How do you grip a helical surface where greasy side chains sit among polar and charged ones? That is the problem posed by this site on a TetR family transcriptional regulator C-terminal domain-containing protein from Actinomycetes. A binder has to cover its leucines and isoleucines without stranding their polar neighbours away from water.

The target sequence: MAAGFDRLMGGADALFAQPTTKLFVTLLVEALEPGSPIHGRYVEIHNTLRDHCRRWLERLPLPPGLSAETLAVTIIGAGIGIHQQWLLAPERVDPEQALVALRTLVDGAVLSAGE

The starting design, a 91-residue minibinder: QISIVKLIKILEKMSKSEIRSARKELKELIDDLEELVEEVEDAMEEEEEEDDDDEDDFFKIYNDAFNPDTLNDLVDYLKELIRKFKKVLSQ

Structure prediction before any mutation:
Amino acid sequence: MAAGFDRLMGGADALFAQPTTKLFVTLLVEALEPGSPIHGRYVEIHNTLRDHCRRWLERLPLPPGLSAETLAVTIIGAGIGIHQQWLLAPERVDPEQALVALRTLVDGAVLSAGE
Amino acid sequence: QISIVKLIKILEKMSKSEIRSARKELKELIDDLEELVEEVEDAMEEEEEEDDDDEDDFFKIYNDAFNPDTLNDLVDYLKELIRKFKKVLSQ
Repeated sequence: MAAGFDRLMGGADALFAQPTTKLFVTLLVEALEPGSPIHGRYVEIHNTLRDHCRRWLERLPLPPGLSAETLAVTIIGAGIGIHQQWLLAPERVDPEQALVALRTLVDGAVLSAGE
Repeated sequence: QISIVKLIKILEKMSKSEIRSARKELKELIDDLEELVEEVEDAMEEEEEEDDDDEDDFFKIYNDAFNPDTLNDLVDYLKELIRKFKKVLSQ
């Protein structure tokens, strides 16, 4: 797996407790409403994260039918979902292990393409 | 996760009796949101330089997405929502 993906995954669990992440999640549901005054800012946040992730994935051999752009959507979505799972059940969800599982899935996709 | 704007709209339509029965919980919510504002503002003042190995540094990517202009706008918006909650309590 490329070094850029490892850096993305290795830092993400440290951010779950950050106040800025808590703020982001607190306003997320209403920020999804098109009429929300902060909708545009959330679009920018997600575009920035996806674009960085997409660029890292473009360095990898991906199987036919799986684009770096689509995989970046999946990875960013999974990170957000893992965070929500941890918030809802902190005694049952280990975010570090969940991110390891996500990496394992991505590694499997890359291996299948390179073989 | 509940949209705060939707919650405010619900509270604005509640009777004074219904607001009175939820007053403690609403005050606790306001206190929690004010604490979050304080925590974010403190974190914005405590920027640290990271190792500059590579432009792929995850914290640089995170800070690019959560830049100061974006954070200020989100904080200002949350402060406005808190003011609306307090207005409900003052009825």

All structures and outcomes here are computed, and none is measured. Each round makes substitutions in the parent sequence, the best binder so far, and is compared with it.

## Round 1: positions 58 and 61

Binder helix 3 takes F to V at position 58 and I to V at position 61. F58 lies against target L8, G11, A12 and L15, and I61 against target H52 and W56.

The variant ranks higher and becomes the parent sequence. V58 retains only target L8, while V61 keeps both partners. Elsewhere, binder F66 gains target T20 as a few other contacts lapse. Smaller side chains may let the helix settle differently, though neither substitution can be credited alone.

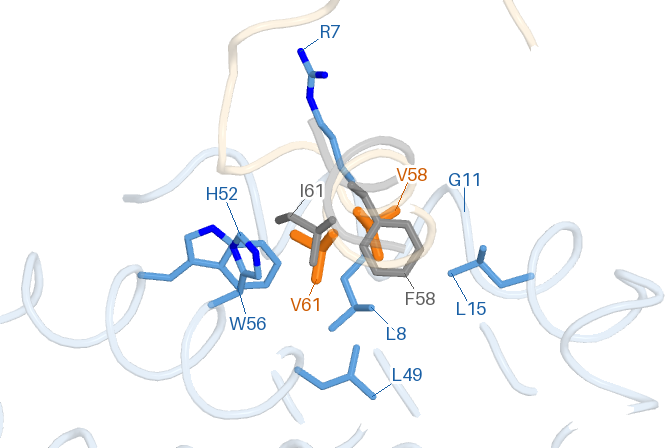
F to V at position 58 and I to V at position 61, with old side chains gray, new ones orange, and target residues including L8, H52 and W56 blue. The close-ups each come from a single predicted structure, whose polar contacts are dashed; the description keeps to bonds found in a majority of the models.

## Round 2: positions 4, 62 and 70

Next come I to G at position 4, Y to F at position 62 and T to I at position 70. The backbone of I4 hydrogen-bonds to target E30. Y62 rests on target L15 and T20 and hydrogen-bonds to T21, while T70 meets target R41 and I45.

This design ranks lower. G4 keeps the backbone bond and I70 adds target E44, but F62 has no hydroxyl to offer target T21. That loss is a plausible cause, although binder D54 also loses its salt bridge to target R7.

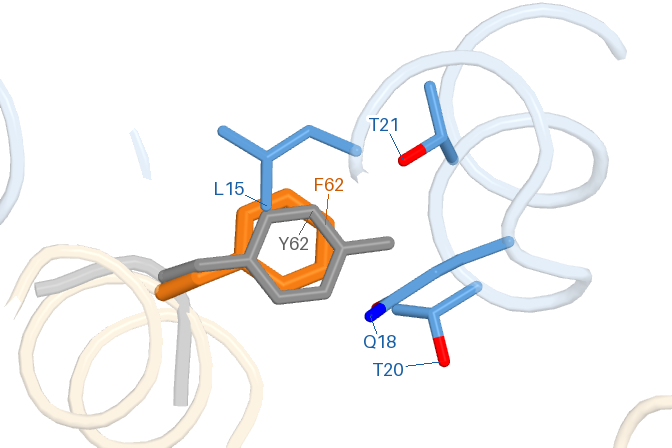
Y to F at position 62, beside target L15, T20 and T21.

## Round 3: positions 71 and 81

Helix 4 receives L to A at position 71 and L to F at position 81. L71 sits against target T20, and L81 only grazes target L27.

By the model, the result is far less likely to bind. A71 just brushes target T20, L23 and F24, and F81 finds no lasting partner. Alanine may leave a gap, or phenylalanine may disturb the binder's own packing.

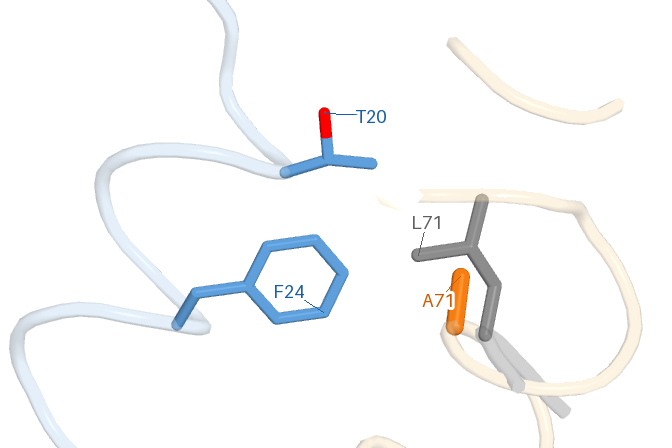
L to A at position 71, near target T20 and F24.

## Round 4: positions 1, 36 and 74

The substitutions are Q to K at position 1, L to A at position 36 and L to F at position 74. Q1 touches target V29, L36 covers target K22, L23 and T26, and L74 nestles among target L23, I38 and Y42.

The variant ranks far lower, and the model cannot place it reliably. There are no new contacts to read, but shrinking one interface leucine while enlarging another could spoil the fit around target L23.

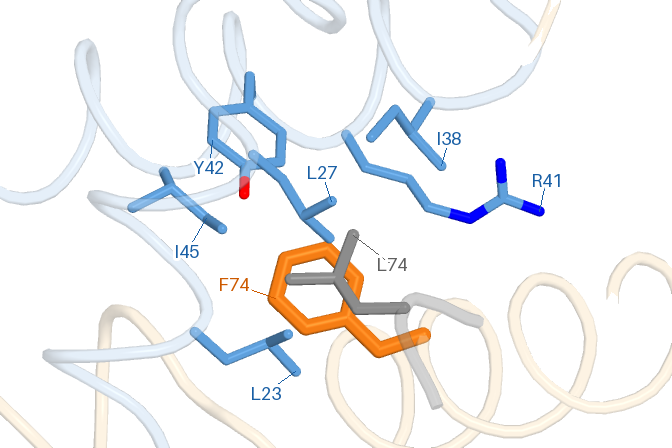
L to F at position 74, with target L23, I38 and Y42.

## Round 5: positions 62 and 71

Y to E at position 62 is paired with L to F at position 71. Both original residues touch target T20, and the tyrosine also engages target L15 and T21.

Binding becomes much less likely, by the model. E62 still touches target L15 but hydrogen-bonds to T20 instead of T21, and F71 stays on target T20. Trading a ring for a charge beside a leucine is probably costly.

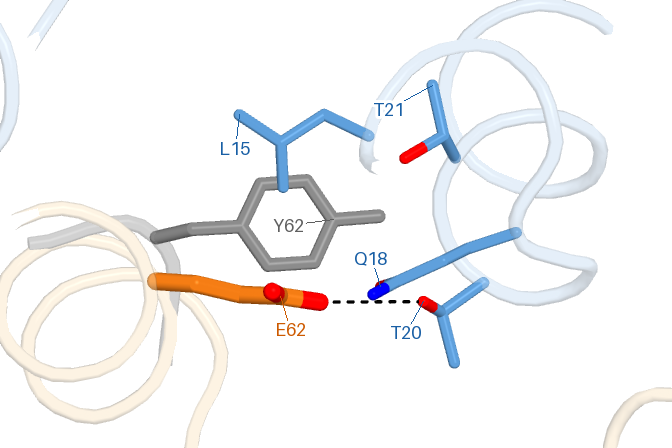
Y to E at position 62, near target L15, T20 and T21.

## Round 6: positions 1, 55 and 74

This round combines Q to H at position 1, E to K at position 55 and L to A at position 74. Q1 meets target V29, E55 skims target H52, R55, W56 and R59, and L74 spans target L23, I38 and Y42.

The combination ranks far lower. H1 makes only faint contacts, K55 has no steady ones, and A74 reaches just target L23. Lost nonpolar packing is a likely cause, and a lysine near target arginines may add repulsion.

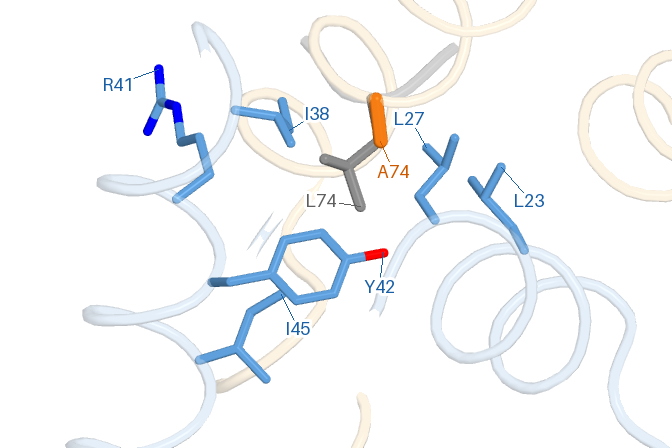
L to A at position 74, among target L23, I38 and Y42.

## Round 7: positions 62, 66 and 73

Here we have Y to V at position 62, F to W at position 66 and D to Q at position 73. Y62 engages target L15, T20 and T21, F66 lies on target T20, F24 and I45, and D73 forms a salt bridge with target R41.

The model finds this design far less likely to bind. V62 keeps only target L15, W66 retains the old partners, and Q73 swaps the salt bridge for hydrogen bonds to target R41 and P37. The missing tyrosine is again a suspect, as is the lost charge pair.

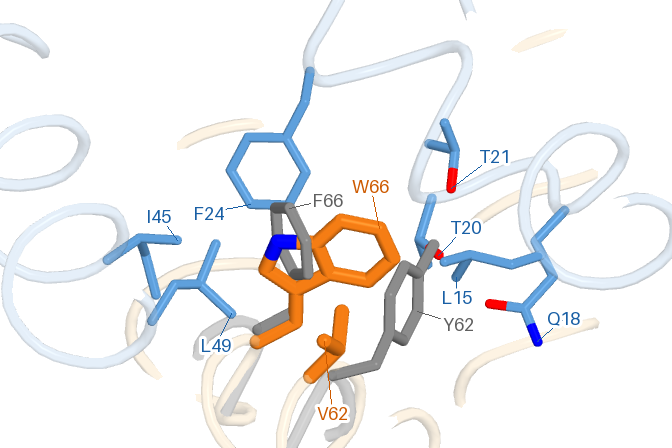
F to W at position 66 and Y to V at position 62, with target L15, T21, F24 and I45.

## Round 8: positions 36, 39 and 59

The binder takes L to A at position 36, E to R at position 39 and F to L at position 59. L36 covers target K22, L23 and T26, E39 touches target P19 and pairs with K22, and F59 leans on target L15.

It ranks far lower, with no dependable binding geometry. Arginine may repel target K22, and alanine at position 36 presumably gives up packing.

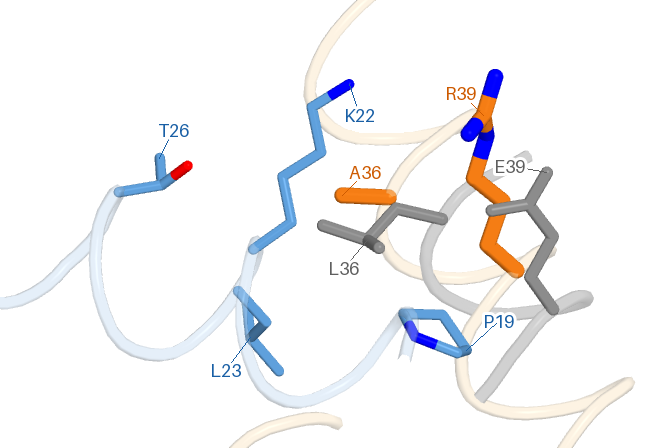
L to A at position 36 and E to R at position 39, beside target P19, K22, L23 and T26.

## Round 9: positions 62, 71 and 75

Y to N at position 62 joins L to A at position 71 and V to T at position 75. Y62 bonds to target T21 and, like binder L71, touches target T20. V75 is at the fringe of target L23.

This variant is far less likely to bind, by the model, and its placement is uncertain. Trimming both large side chains around target T20 may remove too much support.

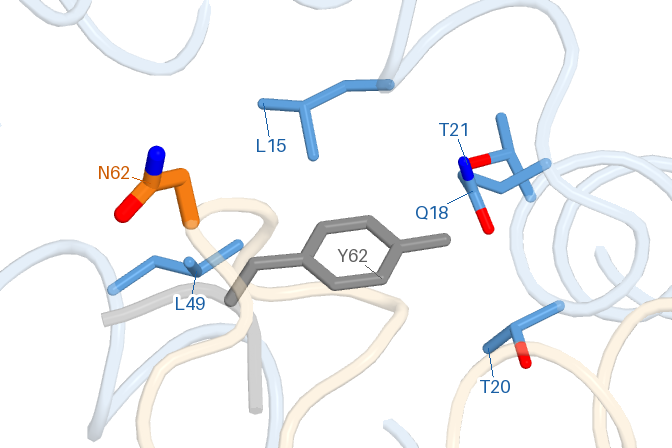
Y to N at position 62, laid onto the parent sequence's pose near target L15, T20 and T21.

## Round 10: positions 5, 56 and 58

Now come V to A at position 5, D to S at position 56 and V to L at position 58. V5 makes a backbone hydrogen bond with target E30, D56 engages target G4, W56 and R59, and V58 touches target L8.

The ranking is about level, so the parent sequence stays. A5 and S56 make only glancing contacts, while L58 adds target G11 and L15. Gains may offset losses, or these contacts may matter little.

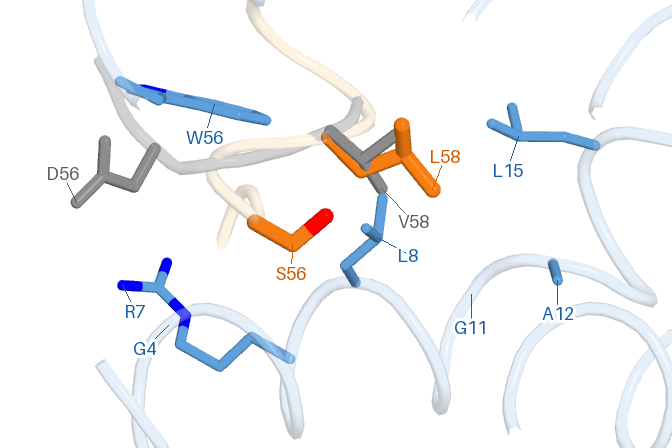
V to L at position 58 and D to S at position 56, with target R7, L8, L15 and W56.

## Round 11: positions 6, 36 and 43

The substitutions are K to S at position 6, L to I at position 36 and A to E at position 43. K6 has no steady partner, L36 covers target K22, L23 and T26, and A43 grazes target P19.

The design ranks higher, and all three enter the parent sequence. S6 stays free, I36 keeps target L23 and T26, and E43 rests on target P19 while hydrogen-bonding to T20. The new bond may help, as may isoleucine's shape, but their effects are not separated.

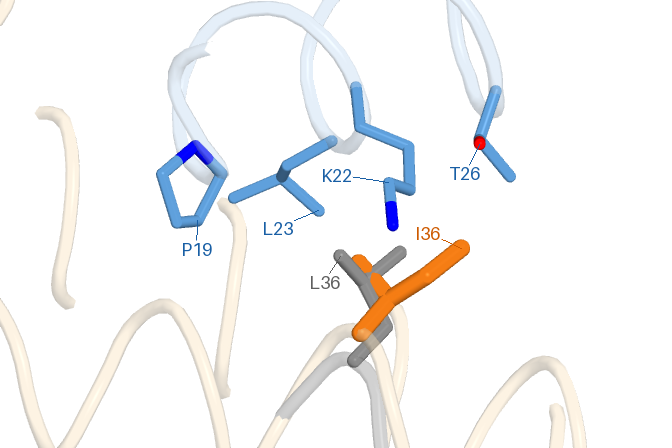
L to I at position 36, near target K22, L23 and T26.

## Round 12: positions 7 and 57

L to H at position 7 accompanies D to E at position 57. L7 has no lasting target contact, and D57 only skims target R7 and W56.

The ranking hardly moves, and neither is kept. Neither new side chain holds on to the target, which probably explains the indifference.

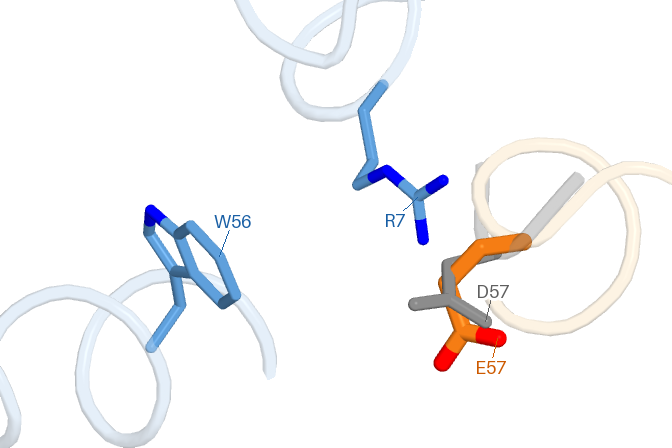
D to E at position 57, with target R7 and W56.

## Round 13: positions 33 and 43

Helix 2 takes L to Q at position 33 and E to L at position 43. L33 brushes target T26, and E43 engages target P19 and T20.

By the model, binding is about as likely as before, and the parent sequence stands. Q33 gains a hydrogen bond to target T26, while L43 loses the one to target T20. Either one bond compensates for the other, or the glutamate contributes little.

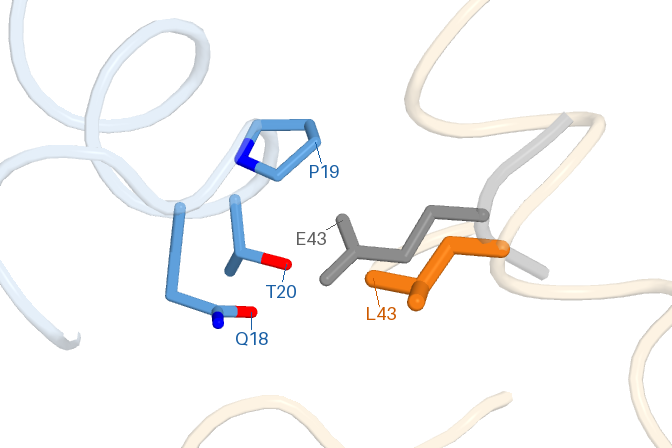
E to L at position 43, beside target Q18, P19 and T20.

## Round 14: positions 56 and 65

This round pairs D to T at position 56 with A to S at position 65. D56 now has no steady partner, whereas A65 tucks against target I45, T48 and L49.

The pair ranks lower. T56 grazes target G4, and S65 keeps only target T48. A hydroxyl seems poorly suited to this largely nonpolar spot.

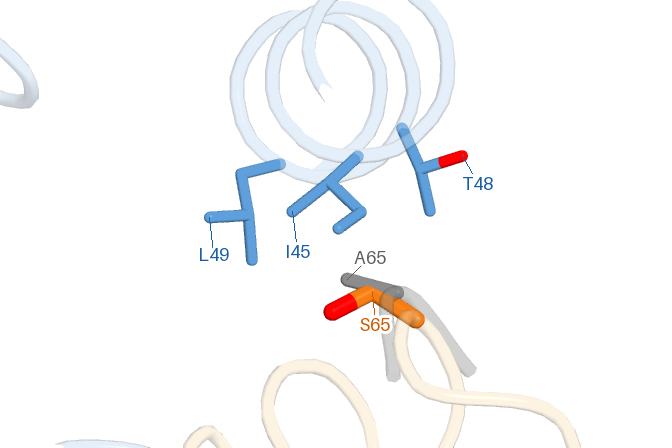
A to S at position 65, facing target I45, T48 and L49.

## Round 15: positions 1 and 65

Q to V at position 1 comes with A to I at position 65. Q1 touches target V29, and A65 faces target I45, T48 and L49.

The model rates this variant less likely to bind. Both new residues keep the old partners, so the contacts do not explain it. Isoleucine may be too bulky where the helices approach closely.

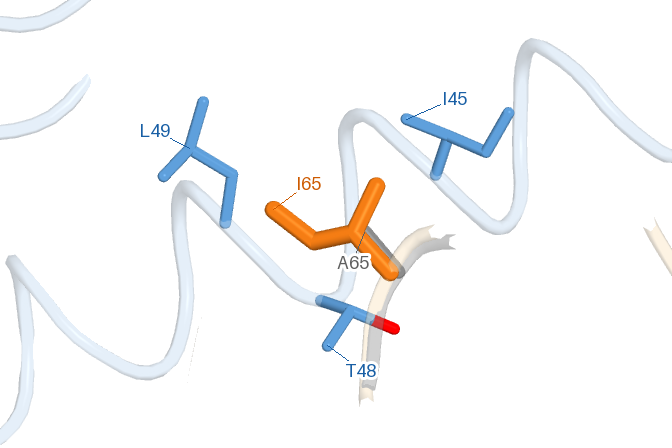
A to I at position 65, with target I45, T48 and L49.

## Round 16: positions 55 and 71

The binder receives E to L at position 55 and L to D at position 71. E55 lightly touches target R7, and L71 sits against target T20.

The result ranks lower. L55 has no stable contact, and D71 only skims target T20 and L23. A short, charged side chain probably cannot replace leucine's packing.

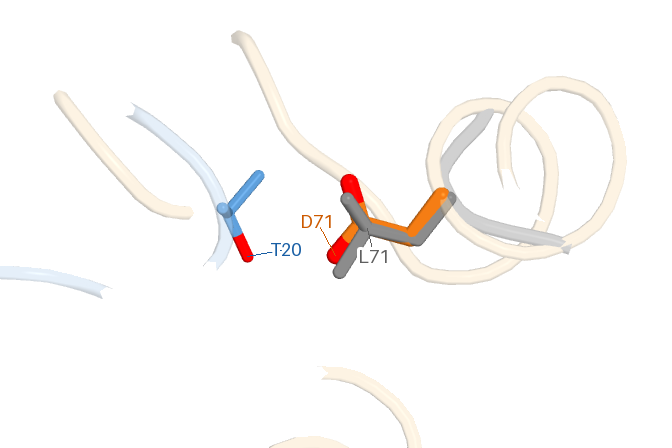
L to D at position 71, beside target T20.

## What this target wants

The best design carries the substitutions from rounds 1 and 11, ranks higher than the start and has a confidently predicted interface: QISIVSLIKILEKMSKSEIRSARKELKELIDDLEEIVEEVEDEMEEEEEEDDDDEDDVFKVYNDAFNPDTLNDLVDYLKELIRKFKKVLSQ

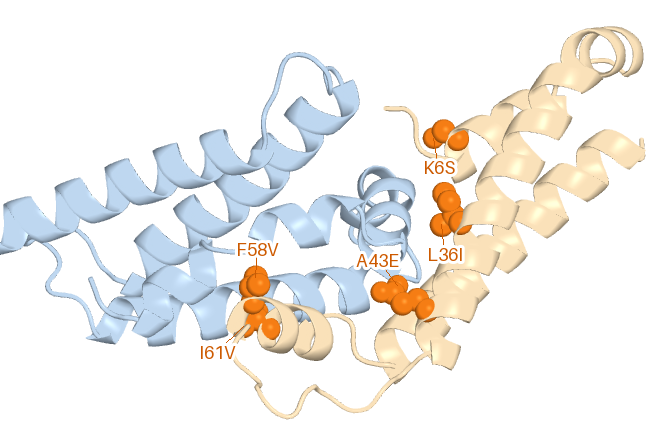
The final complex, with the target pale blue, the binder pale orange and side chains that differ from the start as orange spheres.

Because substitutions come in groups, each position's preference is an inference. The predictions favor tyrosine at binder position 62, where its ring covers target L15 and T20 and its hydroxyl bonds to T21. They favor leucine at 71 against target T20, leucine at 74 among target L23, I38 and Y42, and isoleucine or leucine at 36 over target L23 and T26. Alanine suits position 65, and valines suffice at 58 and 61. The best design also keeps F66 on target F24 and I45, with acidic residues at 39 and 73 opposite target K22 and R41.

Peripheral binder positions such as 7 and 57 appear tolerant. The predictions argue against replacing the tyrosine at 62, cutting 36, 71 or 74 down to alanine, putting phenylalanine at 71 or 74, adding charge at 71, reversing it at 39, or making 65 polar or bulky.